# A minibinder at the surface of a DUF484 family protein

The starting design is a 64-residue minibinder with four strands and a helix. It lays its sheet against the helices of its target, a DUF484 family protein from Robiginitomaculum sp., and pairs its fourth strand with a target strand.

Starting binder: SNFRKEEDGIYVLTSTDPDGDEIVIFYVLADKDGEVYVFAIKGPEENRDFTREFARALLRSVEN

Target: MSEEHSAAIINLDSAARLRLEGKVRRLAMERDALIQTMRTNHASTAQIHGAVLALVDARDLGMLDQRLAGHVRQSLGADVLRVLVEGLQSPDHTRAIQGAPKGLVLRVMDGHNERLGPCQAYGPDVFGTEAEALRSEMLIRINVRGREGLFALGSRDRLTYRPDHGTDLAAFLARVVERLVAAWAPA

In silico complex, binder last:
């Protein structure tokens, strides 16, 4: 039987009902009809929730790999997404999830937990044959049942992953992925 | 991005709902008995502290 994973949305608008019935006067302000502009943050929220659902609803490693290579990759703006785990053989027919030789993470990350910027000389070790087309990368260390690994994003655009950009969304998804991949990594 | 780690297992997004009101969403990543749970706890920005404490309590409850 596959392990069950789930995601749920708990809307605390009901918490406003618990305490704030007298504070709803701000909702009575009527500016929606005249100032109805784009809500870009809402669209970003939908992409985050879609990525999480794609991950937790995957029923086996093959489906997880497809979701990583497709929907999750797209949600993060990447042209290539890899999940590398040291000391394991690559599964048959996966695109994103791969085994890696021991020591790769130490060599690539040089003690850092996260790296963003121009692609480095170790690109083929991380992205394989697709490395030549990539110009910027975001690399995040993961841990899969004690094994070192990488959650790696590559882009053909040099400006996609800049050193001064935040990593926290990708890091959050990396934390989810490392737990889900653990079923692939024997104890 | 307006997405950041709050603490281990808890991340926060600051966003705007379709009506233009500022909201906060706390994402709780929890493990229990080999199962992964992700909760999205949404509230208005003015209730951020209450929403944060709810997220902490939920994480503690699921993992205990």
């Amino acid at each position: 039987m596959s392990e069950e994973h789930s995601a749920a949305i708990i809307n605390l608008d009901s918490a406003a009902r618990l305490r704030l019935e007298g504070k709803v006067r701000r909702l009575a302000m009527e500016r929606d009809a005249l100032i109805q502009t784009m809500r870009t943050n809402h669209a970003s929220t939908a992409q985050i929730h879609g990525a999480v659902l794609a991950l937790v609803d995957a029923r086996d490693l093959g489906m997880l790999d497809q979701r990583l290579a497709g929907h999750v990759r797209q949600s993060l703006g990447a042209d290539v997404l890899r999940v590398l785990v040291e000391g394991l053989q690559s599964p048959d027919h996966t695109r994103a999830i791969q085994g890696a030789p021991k020591g790769l993470v130490l060599r690539v990350m040089d003690g850092h937990n996260e790296r963003l910027g121009p692609c480095q000389a170790y690109g083929p070790d991380v992205f394989g044959t697709e490395a030549e087309a990539l110009r910027s990368e975001m690399l995040i260390r993961i841990n899969v049942r004690g094994r070192e690994g990488l959650f790696a994003l590559g882009s053909r655009d040099r400006l996609t992953y800049r050193p001064d950009h935040g990593t926290d969304l990708a890091a959050f998804l990396a934390r989810v992925v490392e737990r889900l991949v653990a079923a692939w990594a024997p104890a | 991005s307006n997405f950041r780690k709050e603490e281990d297992g808890i991340y926060v997004l600051t966003s705007t709902d379709p009506d233009g009101d500022e909201i906060v969403i706390f994402y709780v990543l929890a493990d229990k008995d080999g199962e992964v749970y992700v909760f999205a706890i949404k509230g208005p920005e003015e209730n951020r502290d209450f929403t944060r404490e709810f997220a902490r309590a939920l994480l503690r409850s699921v993992e205990n």

Binder Val36, Val38, Ala40 and Lys42 form backbone hydrogen bonds along the target strand from Ser6 to Leu12. Binder Phe3, Tyr11, Leu13 and Tyr27 gather around target Ile48 and Phe172, while binder Leu29 and Asp31 meet target Arg179.

All structures and outcomes here are computed predictions, with nothing measured in a lab. Each design is made from the best so far, the incumbent, and compared with it.

## The sheet face and its edge

What does F3M/P18S/G20Q/F54T do?

The design ranks far worse than the start. Binder Phe3 lies against target Ile48, Asp168, Leu169 and Phe172, whereas Met3 reaches only Phe172. Binder Thr54 keeps target Leu12 but loses Ile10, Ser18 and Gln20 make no lasting contact, and the binder shifts. Lost aromatic surface is a plausible cause, though no mutation is tested alone.

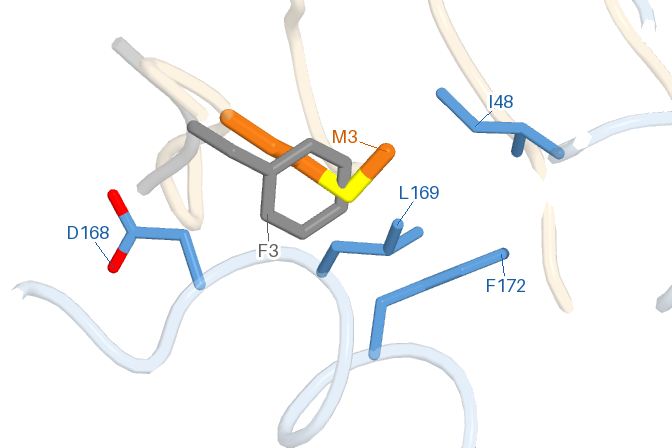
F3M, with the old side chain gray, the new one orange, and target Ile48, Asp168, Leu169 and Phe172 blue. Only one of the repeated predictions is pictured each time, with dashes for its possible hydrogen bonds; the discussion ignores those that don't recur across predictions.

How does K32R/K42V/S61A fare?

It ranks worse. Binder Lys42 pairs its backbone with target Ile10 and Leu12; here the binder moves and Val42 meets target Met38 instead. Binder positions 32 and 61 stay out of the interface. Valine can form the same backbone bonds, so their loss may reflect the shifted pose more than the side chain itself.

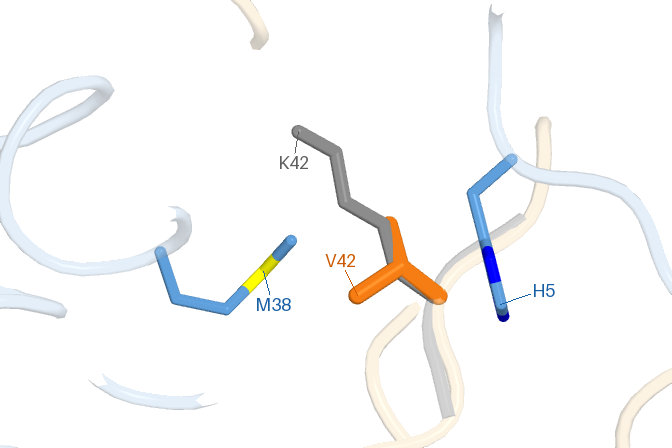
K42V with target His5 and Met38, the old binder laid onto the new pose.

What follows from R4A/L13A/D31R?

This one ranks far worse and cannot be placed reliably on the target. In the incumbent, binder Arg4 grazes target Asp168, Leu13 covers target Thr45 and Ile48, and Asp31 forms a salt bridge with target Arg179. Shrinking the leucine and setting a positive charge beside an arginine could both contribute.

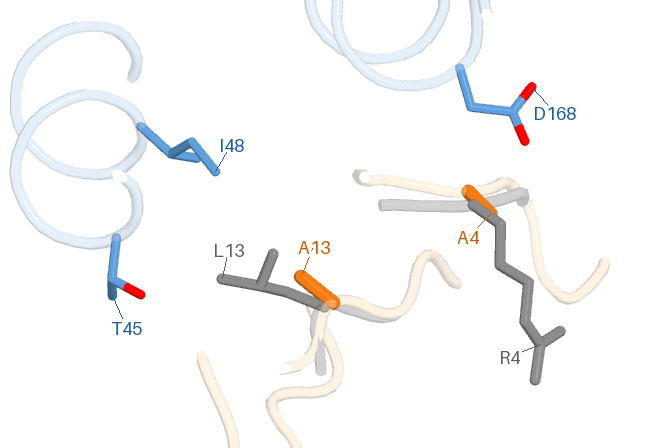
L13A and R4A laid onto the earlier pose, with target Thr45, Ile48 and Asp168.

## Around target Phe172

Where does K5Y/Y11T/L13Y land?

It ranks far worse, with no dependable pose. Binder Lys5 had a backbone hydrogen bond to target Asp168, which need not depend on the side chain. More likely, Thr11 misses the ring that rested on target Phe172, or Tyr13 is too bulky beside target Thr45 and Ile48.

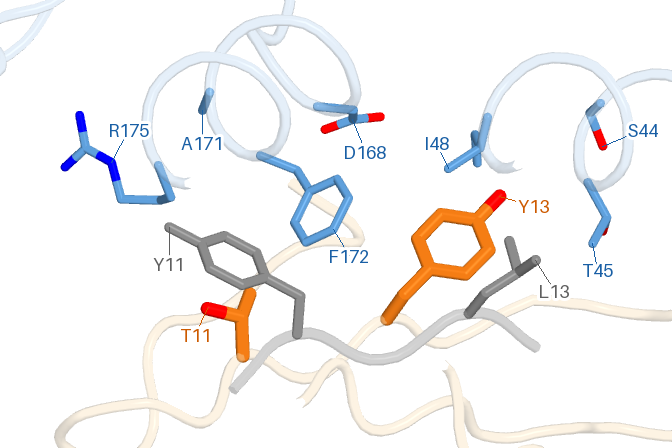
L13Y and Y11T among target residues including Thr45, Ile48 and Phe172.

What about Y11H/E35R/I41V?

The combination ranks worse. Binder His11 still touches target Phe172, and binder Val41 still touches target Leu12. Binder Arg35 even removes a pairing of like charges beside target Glu4. The contacts do not explain the drop.

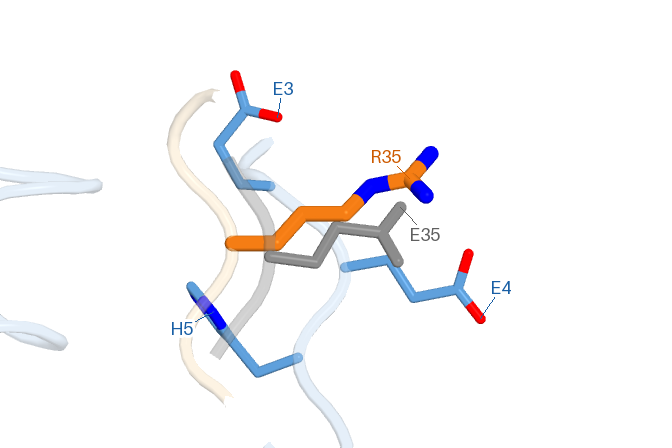
E35R beside target Glu3, Glu4 and His5.

How does F3W/L13Y/L29I/E35D compare?

It ranks far worse, and its position on the target is uncertain. Binder Phe3 and Leu13 share target Ile48, so enlarging both may crowd that patch. Ile29 also reshapes a side chain that lay along target Arg175, Val176 and Arg179, while Asp35 retains the negative charge that sat near target Glu4.

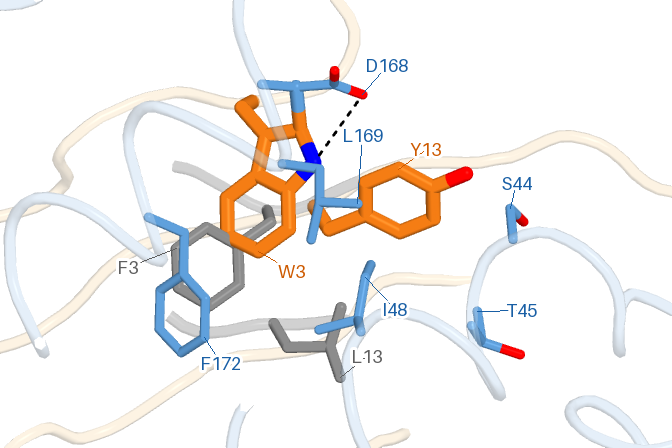
F3W and L13Y with target Thr45, Ile48, Leu169, Phe172 and their neighbours.

## The paired strand and the rim

What happens with K5L/Y11F/V38I/A40S?

The result ranks far worse. Binder Phe11 adds target Ala171 and Arg175 to its contacts, and binder Ile38 reaches beyond target Val52 to Val56 and Val176. However, binder positions 38 and 40 lose their backbone bonds to target Ser6, Ala8 and Ile10, and position 5 loses its bond to target Asp168. The added packing apparently cannot make up for the disrupted strand pairing.

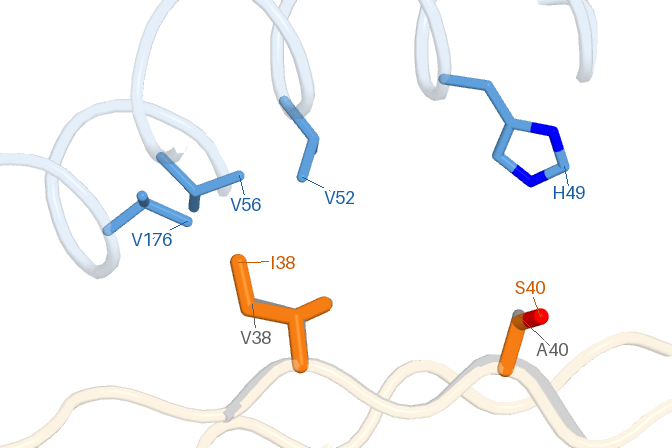
V38I and A40S with target His49, Val52, Val56 and Val176, the old binder laid onto the new pose.

What does S15T/Y37F/L58V do?

The design ranks better and becomes the incumbent, so all three mutations carry forward. Binder position 15 trades a faint contact with target His42 for one with Thr45. Binder Phe37 leaves target Ser6, and Val58 loses a marginal touch on target Ile10. Elsewhere, binder Asn2 gains target Ala43, but these small changes offer no clear explanation.

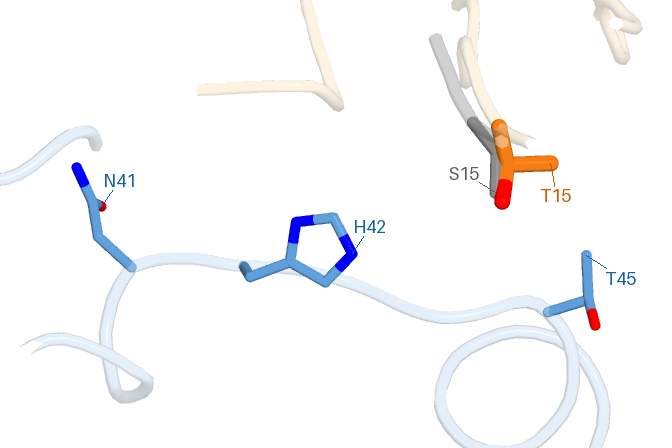
S15T near target Asn41, His42 and Thr45.

## The target helix from Asp168 to Arg179

How does R4K/Y11W/D31T fare?

Against the new incumbent, it ranks worse. Binder Lys4 brushes target Asp168 as arginine did, and binder Trp11 keeps target Phe172 while adding Arg175. Binder Thr31 offers target Arg179 a hydrogen bond in place of a salt bridge, making the lost charge pair the likeliest cost.

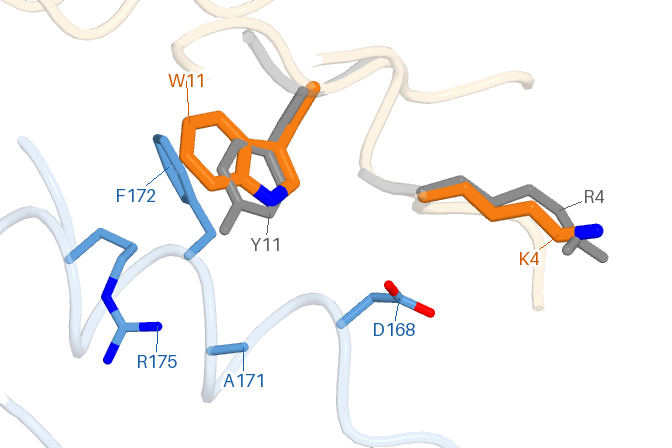
Y11W and R4K with target Asp168, Ala171, Phe172 and Arg175.

What comes of N2H/R4K/D31W/V38M?

It ranks far worse, and no trustworthy pose emerges. Binder Asn2 had touched target His42 and hydrogen-bonded to the backbone of Ala43, while binder Arg4 was peripheral. Trp31 cannot form the salt bridge to target Arg179, and Met38 is longer than the valine that fitted against target Val52. Several losses may add up.

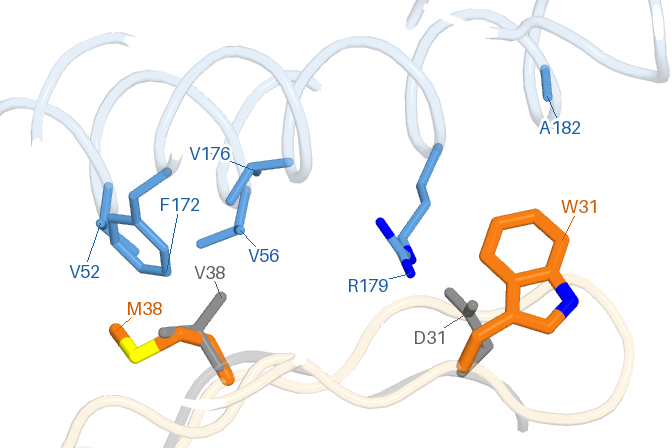
V38M and D31W laid onto the earlier pose, with target residues including Val52, Val176 and Arg179.

And Y11W/L13A/I25T/D31S?

This design also ranks far worse. Binder Trp11 again spans target Phe172 and Arg175, but Ala13 loses target Ala43, Thr45 and Ile48, and Ser31 keeps only a hydrogen bond to target Arg179. Binder Thr25 grazes target His49 instead of Thr45, and binder Asn2 loses its contacts. The missing leucine and charge probably outweigh anything the larger ring adds.

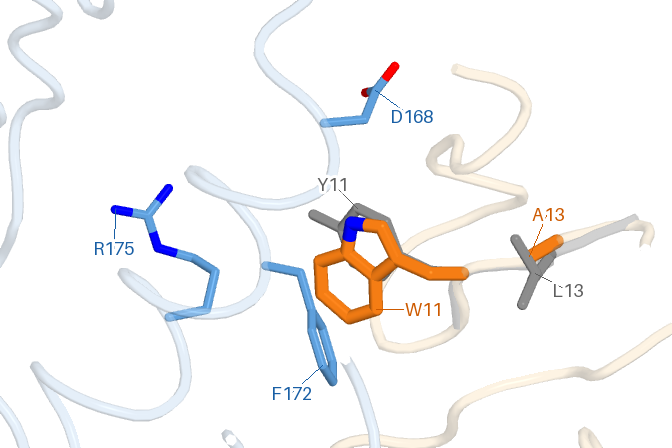
Y11W and L13A with target Asp168, Phe172 and Arg175, the old binder laid onto the new pose.

Where does K5Y/Y11W/E35A/K42V land?

It ranks better, and all four mutations pass into the new incumbent. Binder Tyr5 preserves the backbone bond to target Asp168, and Ala35 lightly touches target Glu3, Glu4 and His5. Binder Trp11 covers target Phe172 and Arg175, this time with binder Leu13 and Asp31 intact.

Binder Lys42 had no lasting contact in the previous incumbent. Val42 restores backbone pairing with target Ile10 and Leu12 and meets Asn11 and Met38, while binder Thr15 and Thr16 engage target His42 and Asn41. Valine's preference for strands may help, but K42V, K5Y and Y11W also occur in designs that rank worse, so the gain seems to depend on the combination.

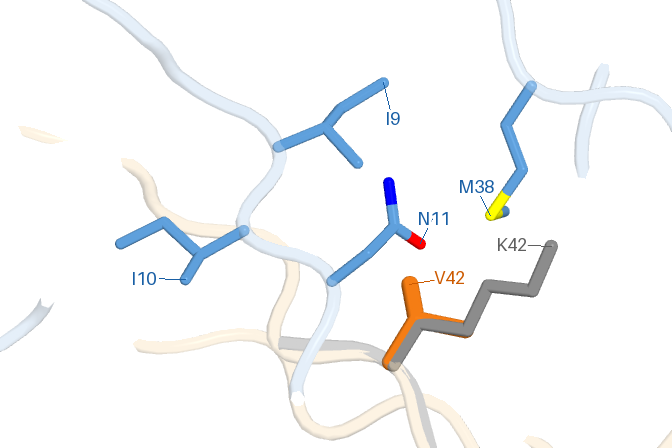
K42V with target Ile9, Ile10, Asn11 and Met38, the old binder laid onto the new pose.

## The centre of the sheet and the binder helix

What follows from Y27H/L29A/F37L?

The design ranks far worse and finds no settled placement. Binder Tyr27 had nestled among target Ile48, His49 and Phe172, hydrogen-bonding to His49. Binder Leu29 lay along target Arg175, Val176 and Arg179, and Phe37 met target Ser6 and Ala28. Each replacement is smaller, which probably leaves the interface underfilled.

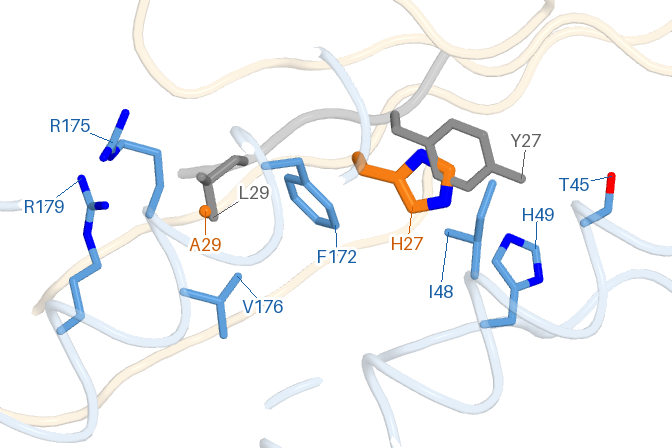
Y27H and L29A with target residues including Ile48, His49, Phe172, Val176 and Arg179.

How does F3K/L13A/F54M compare?

It ranks far worse, with a pose too uncertain to interpret. Lys3 puts a charge where a ring met target Ile48, Leu169 and Phe172, and Ala13 shortens the side chain that reached target Thr45. Met54 replaces a ring lying against target Leu12, Leu20 and Glu21. Hydrophobic packing may suffer in both regions.

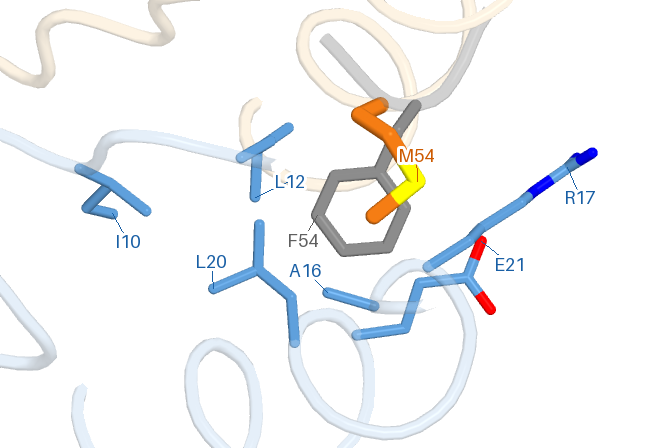
F54M among target residues including Leu12, Leu20 and Glu21.

What happens with Y27S/F37L/V38A/T51R?

This combination ranks far worse, and the binder cannot be positioned with confidence. Ser27 removes the ring beside target His49 and Phe172, and Ala38 trims the side chain against target Ala7 and Val52. Leu37 replaces the ring near target Ala28, while Arg51 adds charge where threonine skimmed target Leu12. Lost packing is a reasonable guess, with no single mutation isolated.

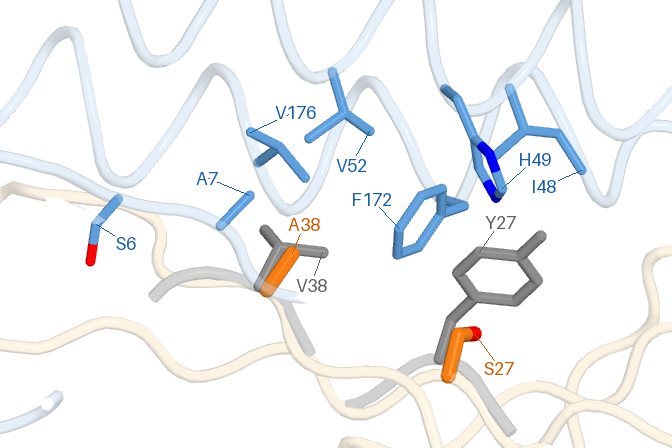
V38A and Y27S laid onto the earlier pose, with target residues including Ala7, His49, Val52 and Phe172.

## The interface as a whole

The best design overall combines S15T/Y37F/L58V with K5Y/Y11W/E35A/K42V. It ranks better than the start, and its interface is predicted with confidence.

Its sequence: SNFRYEEDGIWVLTTTDPDGDEIVIFYVLADKDGAVFVFAIVGPEENRDFTREFARAVLRSVEN

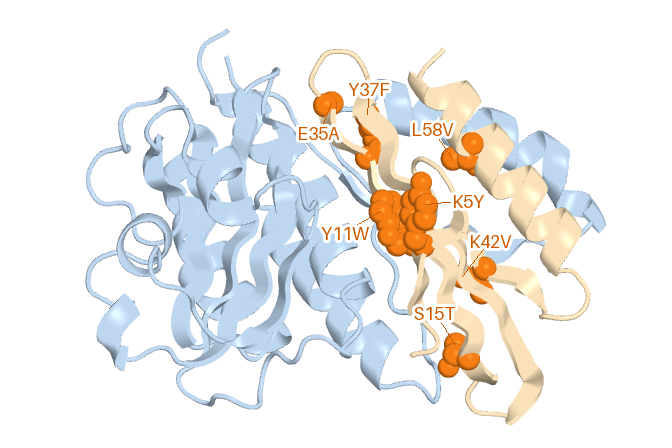
The final complex, with the target pale blue, the binder pale orange and side chains that differ from the start as orange spheres.

The predictions favor a binder strand that pairs with target Ser6 to Leu12 through compact residues: Val36, Val38, Ala40 and, in this combination, Val42. Against the target's helices they favor aromatic binder Phe3, Trp11 and Tyr27 around target Ile48, His49 and Phe172, flanked by leucines at binder positions 13 and 29. They also favor an acidic binder Asp31 opposite target Arg179, and a Phe54 ring over target Leu12 and Leu20.

Because mutations always come in groups, each preference is an inference. On that basis, the predictions argue against shrinking or enlarging binder positions 3, 13 and 38, trimming 27 or 29, replacing the ring at 54, or removing the negative charge at 31. They favor added side-chain contact where the strand pairing, hydrophobic centre and salt bridge all survive.